# Designing a minibinder against a CPCC domain protein

The target is a cysteine-rich CPCC domain-containing protein from Bacillales.

Target sequence: MKREKCPCCGFPTIEERGIFDICELCYWEDDGQDDPNANEVWGGPNGNYSLTEARKNFKEHLIMYRDRRNIEK

Starting binder sequence: NNYSKEELESMSREELIEVIIEIIDEIYELLDEIPDDDDTKEWKEMKEEILSNIKGMVEEYSDEELIDMIETVLRKFKFVIEIFLEEMEEQQ

Here is the predicted structure of the unmutated complex.
């Protein structure tokens, strides 16, 4: 079975795009958001994070959140 | 790197920094085993940005925050790459 690329971190951590799989690396929950709409805040399971901000946060401290201490475990 | 949480809590700040660097080096050794394509190029291009950002975090973060980073995020990063490599081998 081939894994799909998480749109936030780019790693092969989800099984299918757009079905709310949670990336185990960056914690982005894939609601189907991607590059055409990356700057939008969709307000679902990812709260007030846009994909663009989540990507920046991952590059800065390896998780989608602004404060890495708020990791849901 | 098989450090327990108790071992990490006993380390000096300098030792924790060395563990973080060691983990990143291991992650990139695994990336070298992945065939080049558009996805792996993105991972390799992120290496320098990630290393630079981690050096900044080391200056701003407490020992507890560094331990949390090692234990939770960097180990998961390495683990995810190992799973990916195993899946590629199974597809052959």
């Amino acid at each position: 079975m081939k894994r799909e690329k998480c749109p936030c971190c780019g790693f092969p951590t989800i099984e299918e795009r757009g079905i709310f799989d949670i990336c185990e690396l960056c914690y982005w929950e894939d609601d189907g958001q991607d590059d055409p709409n990356a700057n939008e805040v969709w307000g679902g399971p990812n709260g007030n994070y846009s994909l663009t901000e989540a990507r920046k946060n991952f590059k800065e401290h390896l998780i989608m959140y602004r404060d890495r201490r708020n990791i849901e475990k | 790197n098989n450090y327990s949480k108790e071992e990490l809590e006993s380390m000096s700040r300098e030792e924790l920094i060395e563990v973080i660097i060691e983990i990143i080096d291991e992650i990139y050794e695994l990336l070298d085993e992945i065939p080049d394509d558009d996805d792996t190029k993105e991972w390799k291009e992120m290496k320098e940005e990630i290393l630079s950002n981690i050096k900044g975090m080391v200056e701003e973060y407490s020992d507890e925050e560094l331990i949390d980073m090692i234990e939770t995020v960097l180990r998961k990063f390495k683990f995810v790459i190992e799973i990916f490599l195993e899946e590629m081998e199974e597809q052959q």

All structures and effects on binding are computational predictions, not measurements.

## Mutant 1

Three binder residues change: Asp39 to Glu in a loop, and Phe77 to Asn and Glu87 to Trp in helix 4. The starting design has no reliable placement on the target, so their contacts are unknown.

The predicted effect on binding is detrimental, and the starting design remains the running best. The mutant cannot be placed either, leaving no contacts to explain the result.

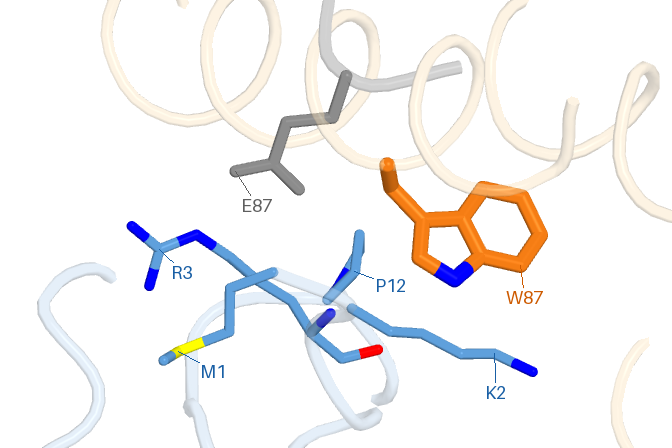
Glu87 to Trp near target Met1, Lys2, Arg3 and Pro12, with the old side chain gray, the new one orange and target residues blue. Only one of the repeated predictions is pictured each time, with dashes for its possible hydrogen bonds; some don't hold up in repeat predictions, and the text doesn't count them.

## Mutant 2

The only change is Tyr61 to Met, in the loop before helix 4. The tyrosine's contacts are likewise unknown.

Computed scoring places the mutant above the running best, and Met61 is carried forward. The binder now has a defined position, with Met61 grazing target Arg68. A slimmer, flexible side chain may fit more easily, though so light a contact explains little.

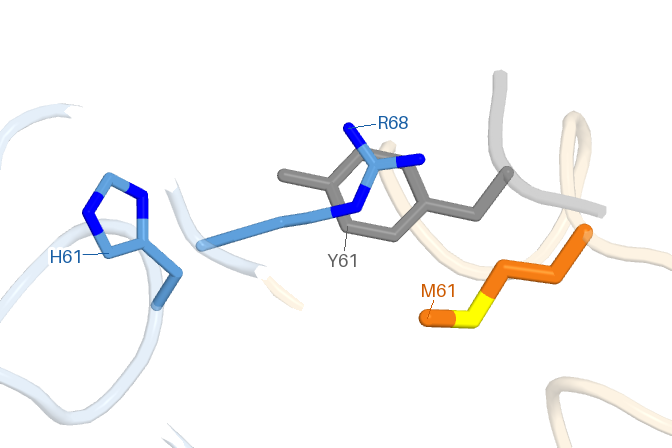
Tyr61 to Met beside target His61 and Arg68.

## Mutant 3

Leu31 to Arg in helix 2 accompanies Phe79 to His in helix 4. Leu31 rests against target Phe11, and Phe79 against target Thr13 and Glu24.

The binder is predicted to bind about as before, and neither change is kept. Arg31 retains the Phe11 contact and hydrogen-bonds to the backbone of target Gly10, but approaches the positive target Lys5. His79 only brushes Glu24. Gains and losses may cancel.

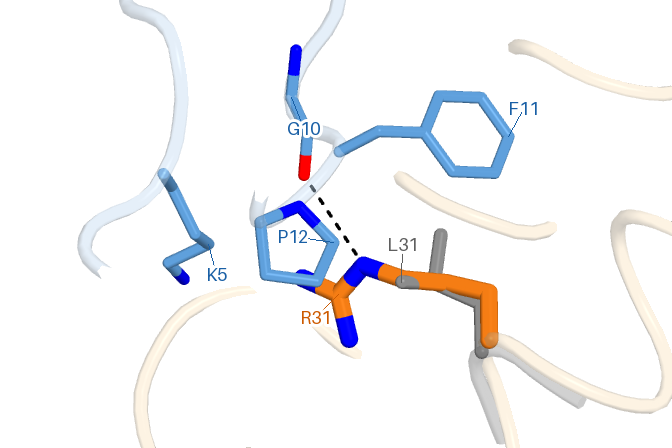
Leu31 to Arg among target Lys5, Gly10, Phe11 and Pro12.

## Mutant 4

Asp32 to Leu alters a helix 2 residue with no lasting target contact.

The computed effect on binding is neutral, and Asp32 stays. Leucine does not engage the target either, which probably explains the indifference.

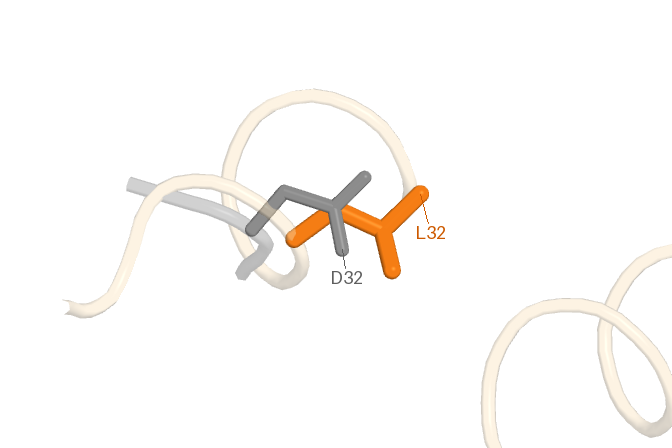
Asp32 to Leu, with no target residue close enough to show.

## Mutant 5

Asp37 to Tyr in a loop joins Phe77 to His and Phe79 to Arg in helix 4. Asp37 has no regular partner, whereas Phe77 touches target Phe11 and Leu25, and Phe79 target Thr13 and Glu24.

The prediction falls below the running best, which stands. The binder loses its defined position, plausibly because polar side chains substitute poorly for two nonpolar rings at the interface.

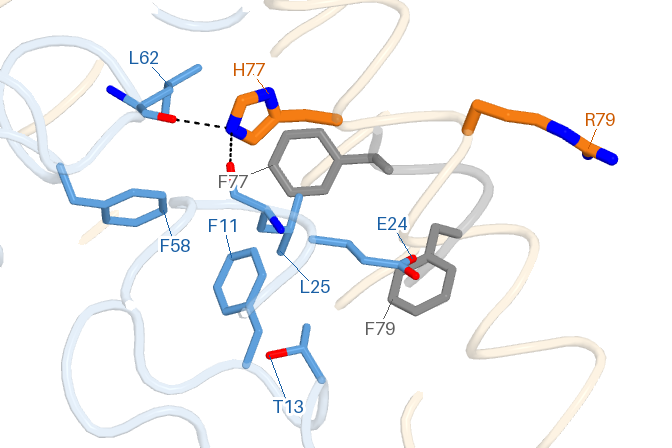
Phe77 to His and Phe79 to Arg, with target Phe11, Thr13, Glu24 and Leu25.

## Mutant 6

The change is Asn53 to Val in helix 3. Asn53 hydrogen-bonds to the backbone of target Lys59 and lies against target Glu60.

The binder is expected to bind more loosely, so Asn53 stays. No dependable complex emerges. Valine's side chain cannot hydrogen-bond, and its branching suits helices poorly; either could contribute.

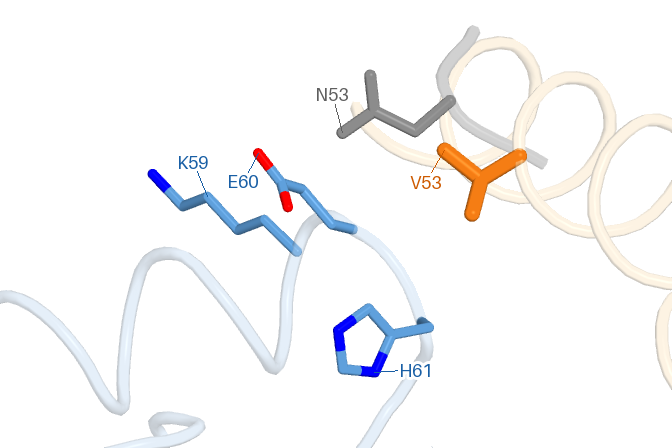
Asn53 to Val beside target Lys59, Glu60 and His61.

## Mutant 7

Tyr28 to Phe in helix 2 is paired with Thr72 to Met in helix 4. Tyr28 contacts target Phe11, and Thr72 target Ile71 and Glu72.

The predicted effect is strongly favorable, and both changes enter the running best. Phe28 still meets Phe11, and Met72 meets Ile71. Binder Trp43 and Met46 gain contact with Phe11 as binder Ile27 loses it. Binder Ile24 reaches target Leu62, while binder Glu49 loses a salt bridge to target Lys59. Shedding two hydroxyl groups may improve nonpolar packing, but neither change can be credited alone.

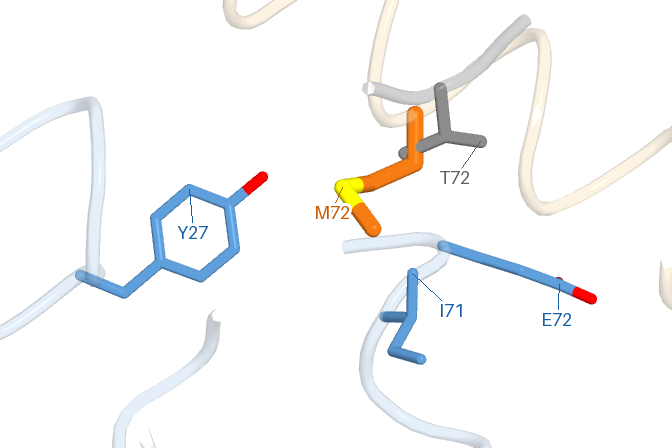
Thr72 to Met near target Tyr27, Ile71 and Glu72.

## Mutant 8

Helix 4 receives Glu65 to Leu and Glu90 to Lys. Glu65 forms a salt bridge with target Arg68, and Glu90 touches target Lys2.

Modelling places the pair below the running best, and both are dropped. Leu65 makes a backbone hydrogen bond with Arg68 and touches target Arg69, while Lys90 hydrogen-bonds to the backbone of target Met1. These contacts may not repay the loss of negative charge near basic residues.

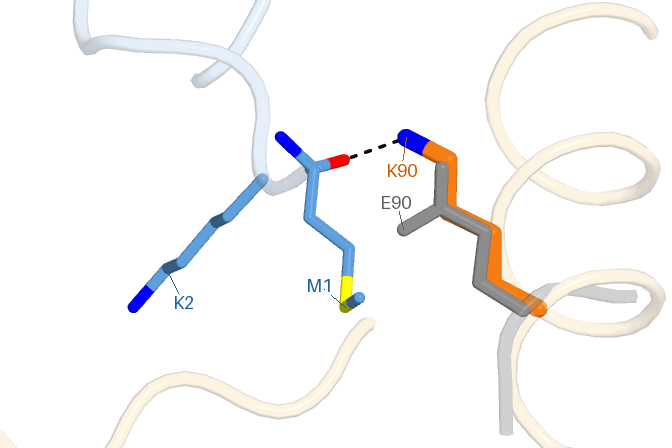
Glu90 to Lys beside target Met1 and Lys2.

## Mutant 9

Phe28 to Tyr restores the original residue facing target Phe11. Asn53 to Asp alters the side chain bonded to the backbone of target Lys59.

The binder is predicted to bind far more loosely and is discarded. Its placement becomes uncertain. Aspartate lacks asparagine's hydrogen-bond donor and would bring negative charge beside target Glu60, although the restored hydroxyl may also matter.

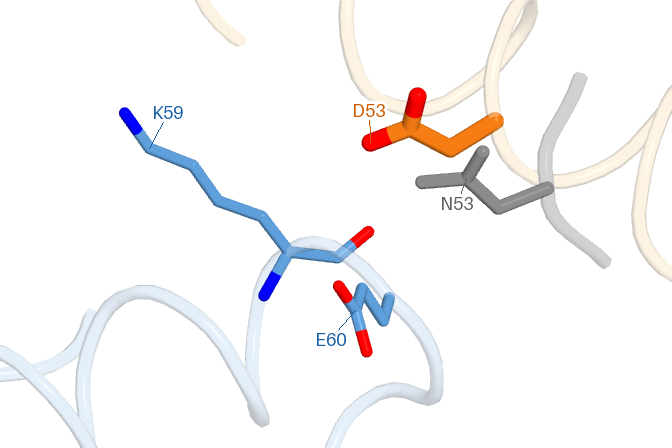
Asn53 to Asp beside target Lys59 and Glu60.

## Mutant 10

Ile50 to Val in helix 3 joins Ile83 to Val and Glu87 to His in helix 4. Ile50 contacts target Phe58, Lys59 and Leu62, and Ile83 target Arg3 and Thr13. Glu87 touches target Met1 and hydrogen-bonds to the backbone of target Lys2.

The modelled effect is neutral, and the running best is unchanged. Val50 loses Phe58, Val83 loses Thr13, and His87 disengages. A new hydrogen bond from binder Glu90 to the Met1 backbone may compensate.

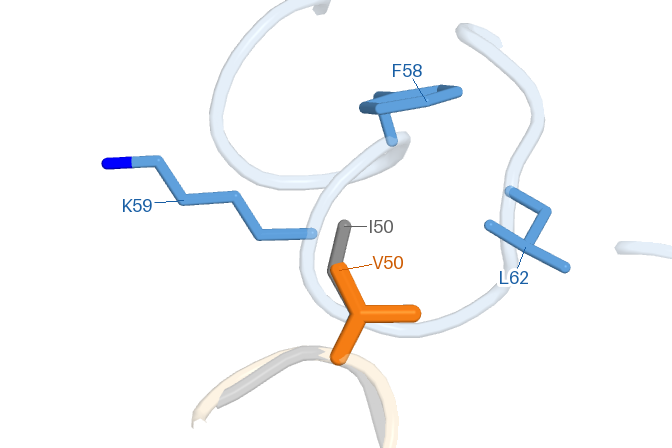
Ile50 to Val with target Phe58, Lys59 and Leu62.

## Mutant 11

Helix 3 receives Asn53 to Lys and Met57 to Tyr. Asn53 bonds to the target backbone at Lys59, while Met57 lies against target His61 and Arg68.

Computed scoring puts the mutant far below the running best, and it is set aside. It cannot be positioned reliably. Lysine is probably too long to reproduce asparagine's bond, and the rigid tyrosine may crowd its neighbors.

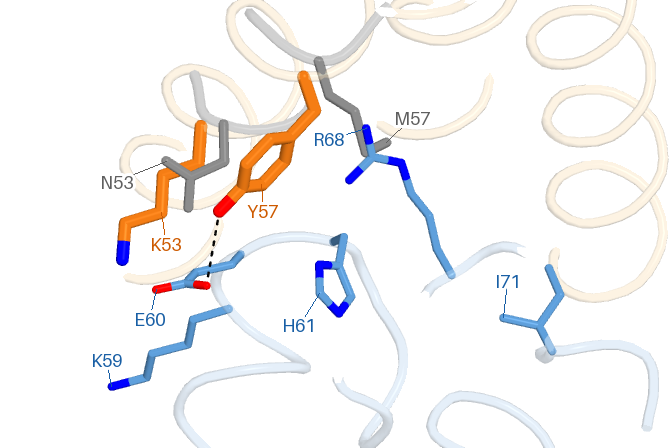
Asn53 to Lys and Met57 to Tyr, with target Lys59, Glu60, His61 and Arg68.

## Mutant 12

The changes are Ile50 to Tyr and, in helix 4, Lys76 to Trp. Ile50 sits against target Phe58, Lys59 and Leu62. Lys76 lies along target Leu25 and Leu62 and hydrogen-bonds to both backbones.

Much looser binding is predicted, so neither change is kept. No trustworthy arrangement remains. Two bulky aromatics may overfill the space around Leu62, and tryptophan is unlikely to bridge both backbones.

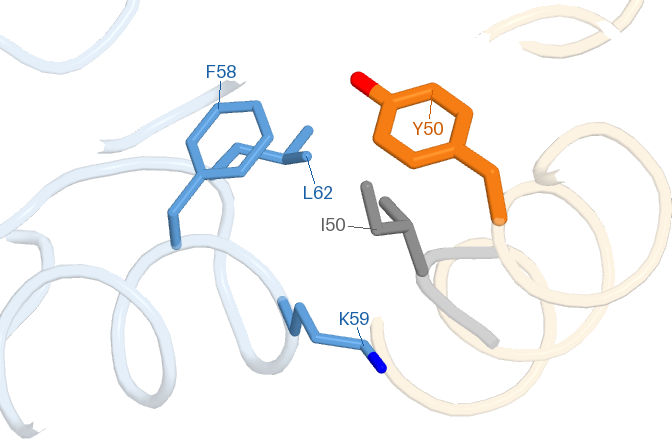
Ile50 to Tyr with target Phe58, Lys59 and Leu62.

## Mutant 13

Ile34 to Val in a loop accompanies Ile50 to Leu and, in helix 4, Arg75 to Ala. Ile34 contacts target Pro12, Ile50 meets target Phe58, Lys59 and Leu62, and Arg75 skims the target around Ile71.

The computed effect is detrimental, and the running best stands. Val34 scarcely reaches Pro12, Leu50 loses Phe58, and Ala75 has no partner. Small packing losses may accumulate; losing Phe58 seems insufficient, since mutant 10 tolerates it.

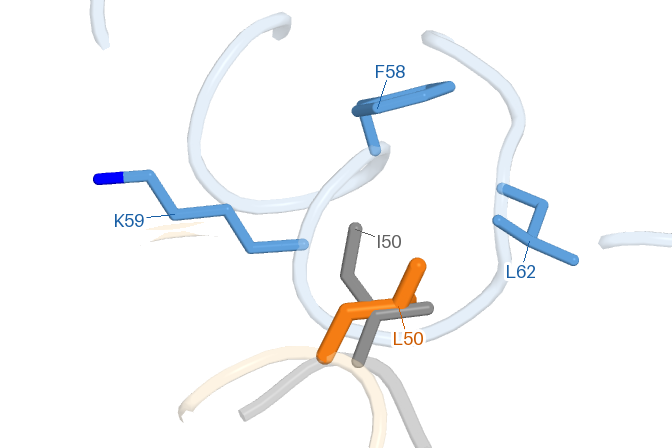
Ile50 to Leu with target Phe58, Lys59 and Leu62.

## Mutant 14

Asp38 to Glu in a loop joins Met69 to Tyr and Glu87 to His in helix 4. Asp38 forms a salt bridge with target Lys5, Met69 has no persistent contact, and Glu87 engages target Met1 and Lys2.

The prediction places this mutant above the running best, and all three changes are carried forward. Glu38 keeps the salt bridge, and Tyr69 adds a hydrogen bond to the backbone of target His61. As in mutant 10, His87 disengages while binder Glu90 bonds to Met1. Tyr69 is a plausible source of the gain, but no mutant isolates it.

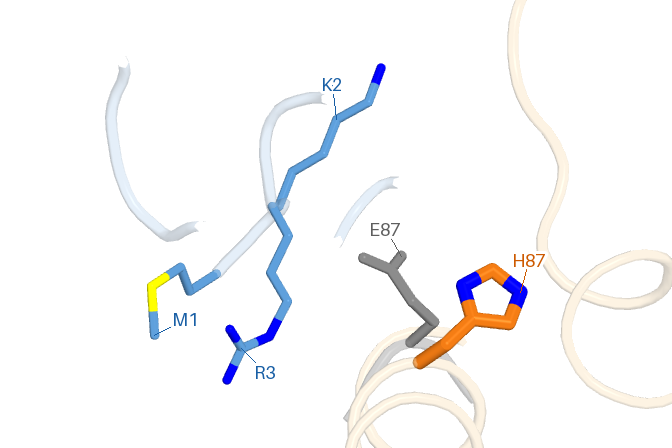
Glu87 to His near target Met1, Lys2 and Arg3.

## Mutant 15

Glu49 to Gln in helix 3 accompanies Glu86 to Tyr and Glu90 to Asp in helix 4. Glu49 grazes target Lys59, Glu86 forms a salt bridge with target Arg3, and Glu90 bonds to the backbone of target Met1.

The binder is expected to bind more loosely, so the glutamates stay. Gln49 remains marginal, Tyr86 takes over the Met1 bond, and the shorter Asp90 hardly reaches Met1. The lost salt bridge is a likely cost.

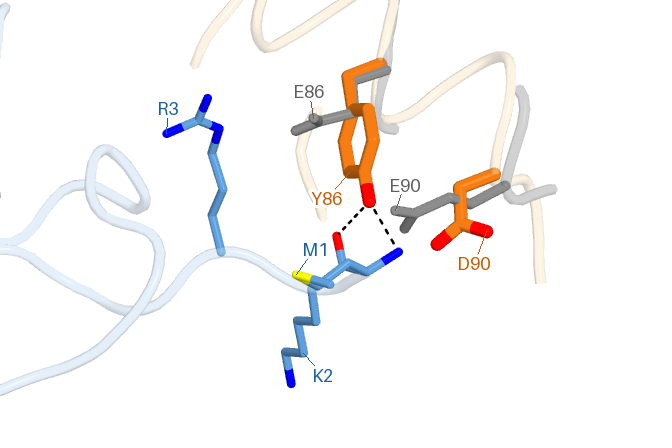
Glu86 to Tyr and Glu90 to Asp near target Met1, Lys2 and Arg3.

## Mutant 16

Helix 4 receives Arg75 to Tyr and Phe79 to Arg. Arg75 now hydrogen-bonds to the backbone of target Ile71, and Phe79 covers target Thr13 and Glu24.

The predicted effect is strongly detrimental, and both changes are dropped. Arg79 gains a salt bridge with Glu24 but leaves Thr13, and Tyr75 merely brushes target Tyr27. Binder Trp43 and Met46 lose target Phe11, and binder Glu65 loses its bridge to target Arg68. Wider rearrangement apparently outweighs the new charge pair.

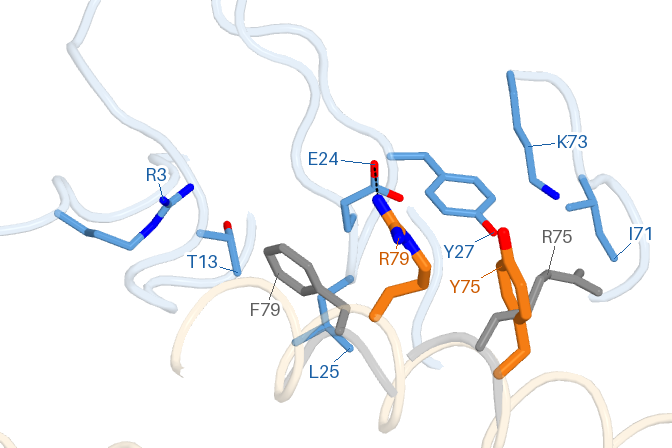
Arg75 to Tyr and Phe79 to Arg, with target Thr13, Glu24, Tyr27 and Ile71.

## Mutant 17

Asp36 to Asn in a loop is paired with Glu65 to Arg in helix 4. Asp36 rests against target Lys5, and Glu65 forms the salt bridge with target Arg68.

Modelling places the mutant below the running best, and it is not kept. Asn36 loses contact, while Arg65 sets a positive charge near Arg68. As in mutant 8, poorer charge matching is the likely reason.

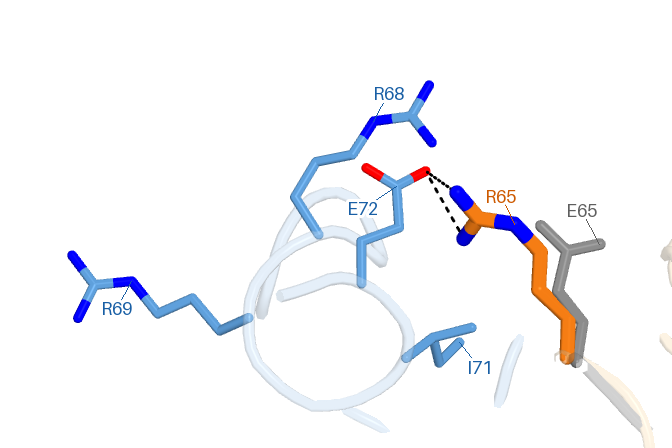
Glu65 to Arg near target Arg68, Arg69, Ile71 and Glu72.

## What this target wants from a binder

Mutant 14 is the best design overall, with predicted binding far better than that of the start. It carries Tyr28 to Phe, Asp38 to Glu, Tyr61 to Met, Met69 to Tyr, Thr72 to Met and Glu87 to His.

Final binder sequence: NNYSKEELESMSREELIEVIIEIIDEIFELLDEIPDDEDTKEWKEMKEEILSNIKGMVEEMSDEELIDYIEMVLRKFKFVIEIFLEHMEEQQ

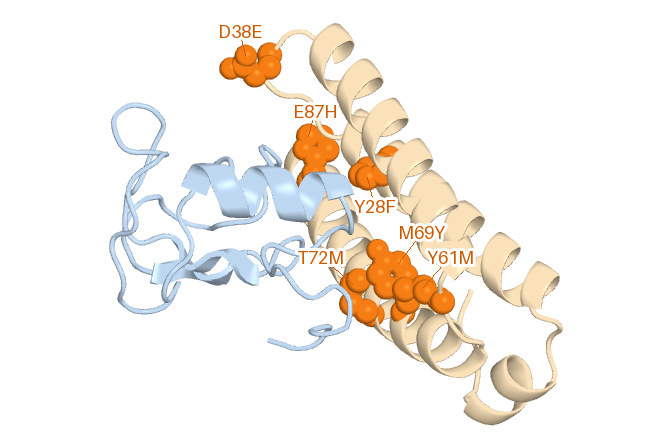
The final complex, with the target pale blue, the binder pale orange and side chains that differ from the start as orange spheres.

The predictions favor nonpolar cover for target Phe11, supplied by binder Phe28, Leu31, Trp43 and Met46, and for target Leu62, supplied by binder Ile24, Ile50 and Ile54. Flexible methionines at binder positions 57, 61 and 72 suit the target surface from His61 to Ile71.

They also favor side chains that hydrogen-bond to the target backbone: binder Asn53, Tyr69, Arg75, Lys76 and Glu90. Of these, only Asn53 is tested alone. Acidic residues at binder positions 38, 65 and 86 complement target Lys5, Arg68 and Arg3, respectively.

The predictions argue against replacing Asn53 and, less certainly because the changes come in groups, against removing the acids at binder positions 65 and 86, placing large aromatics at 50 and 76, or putting arginine at 79.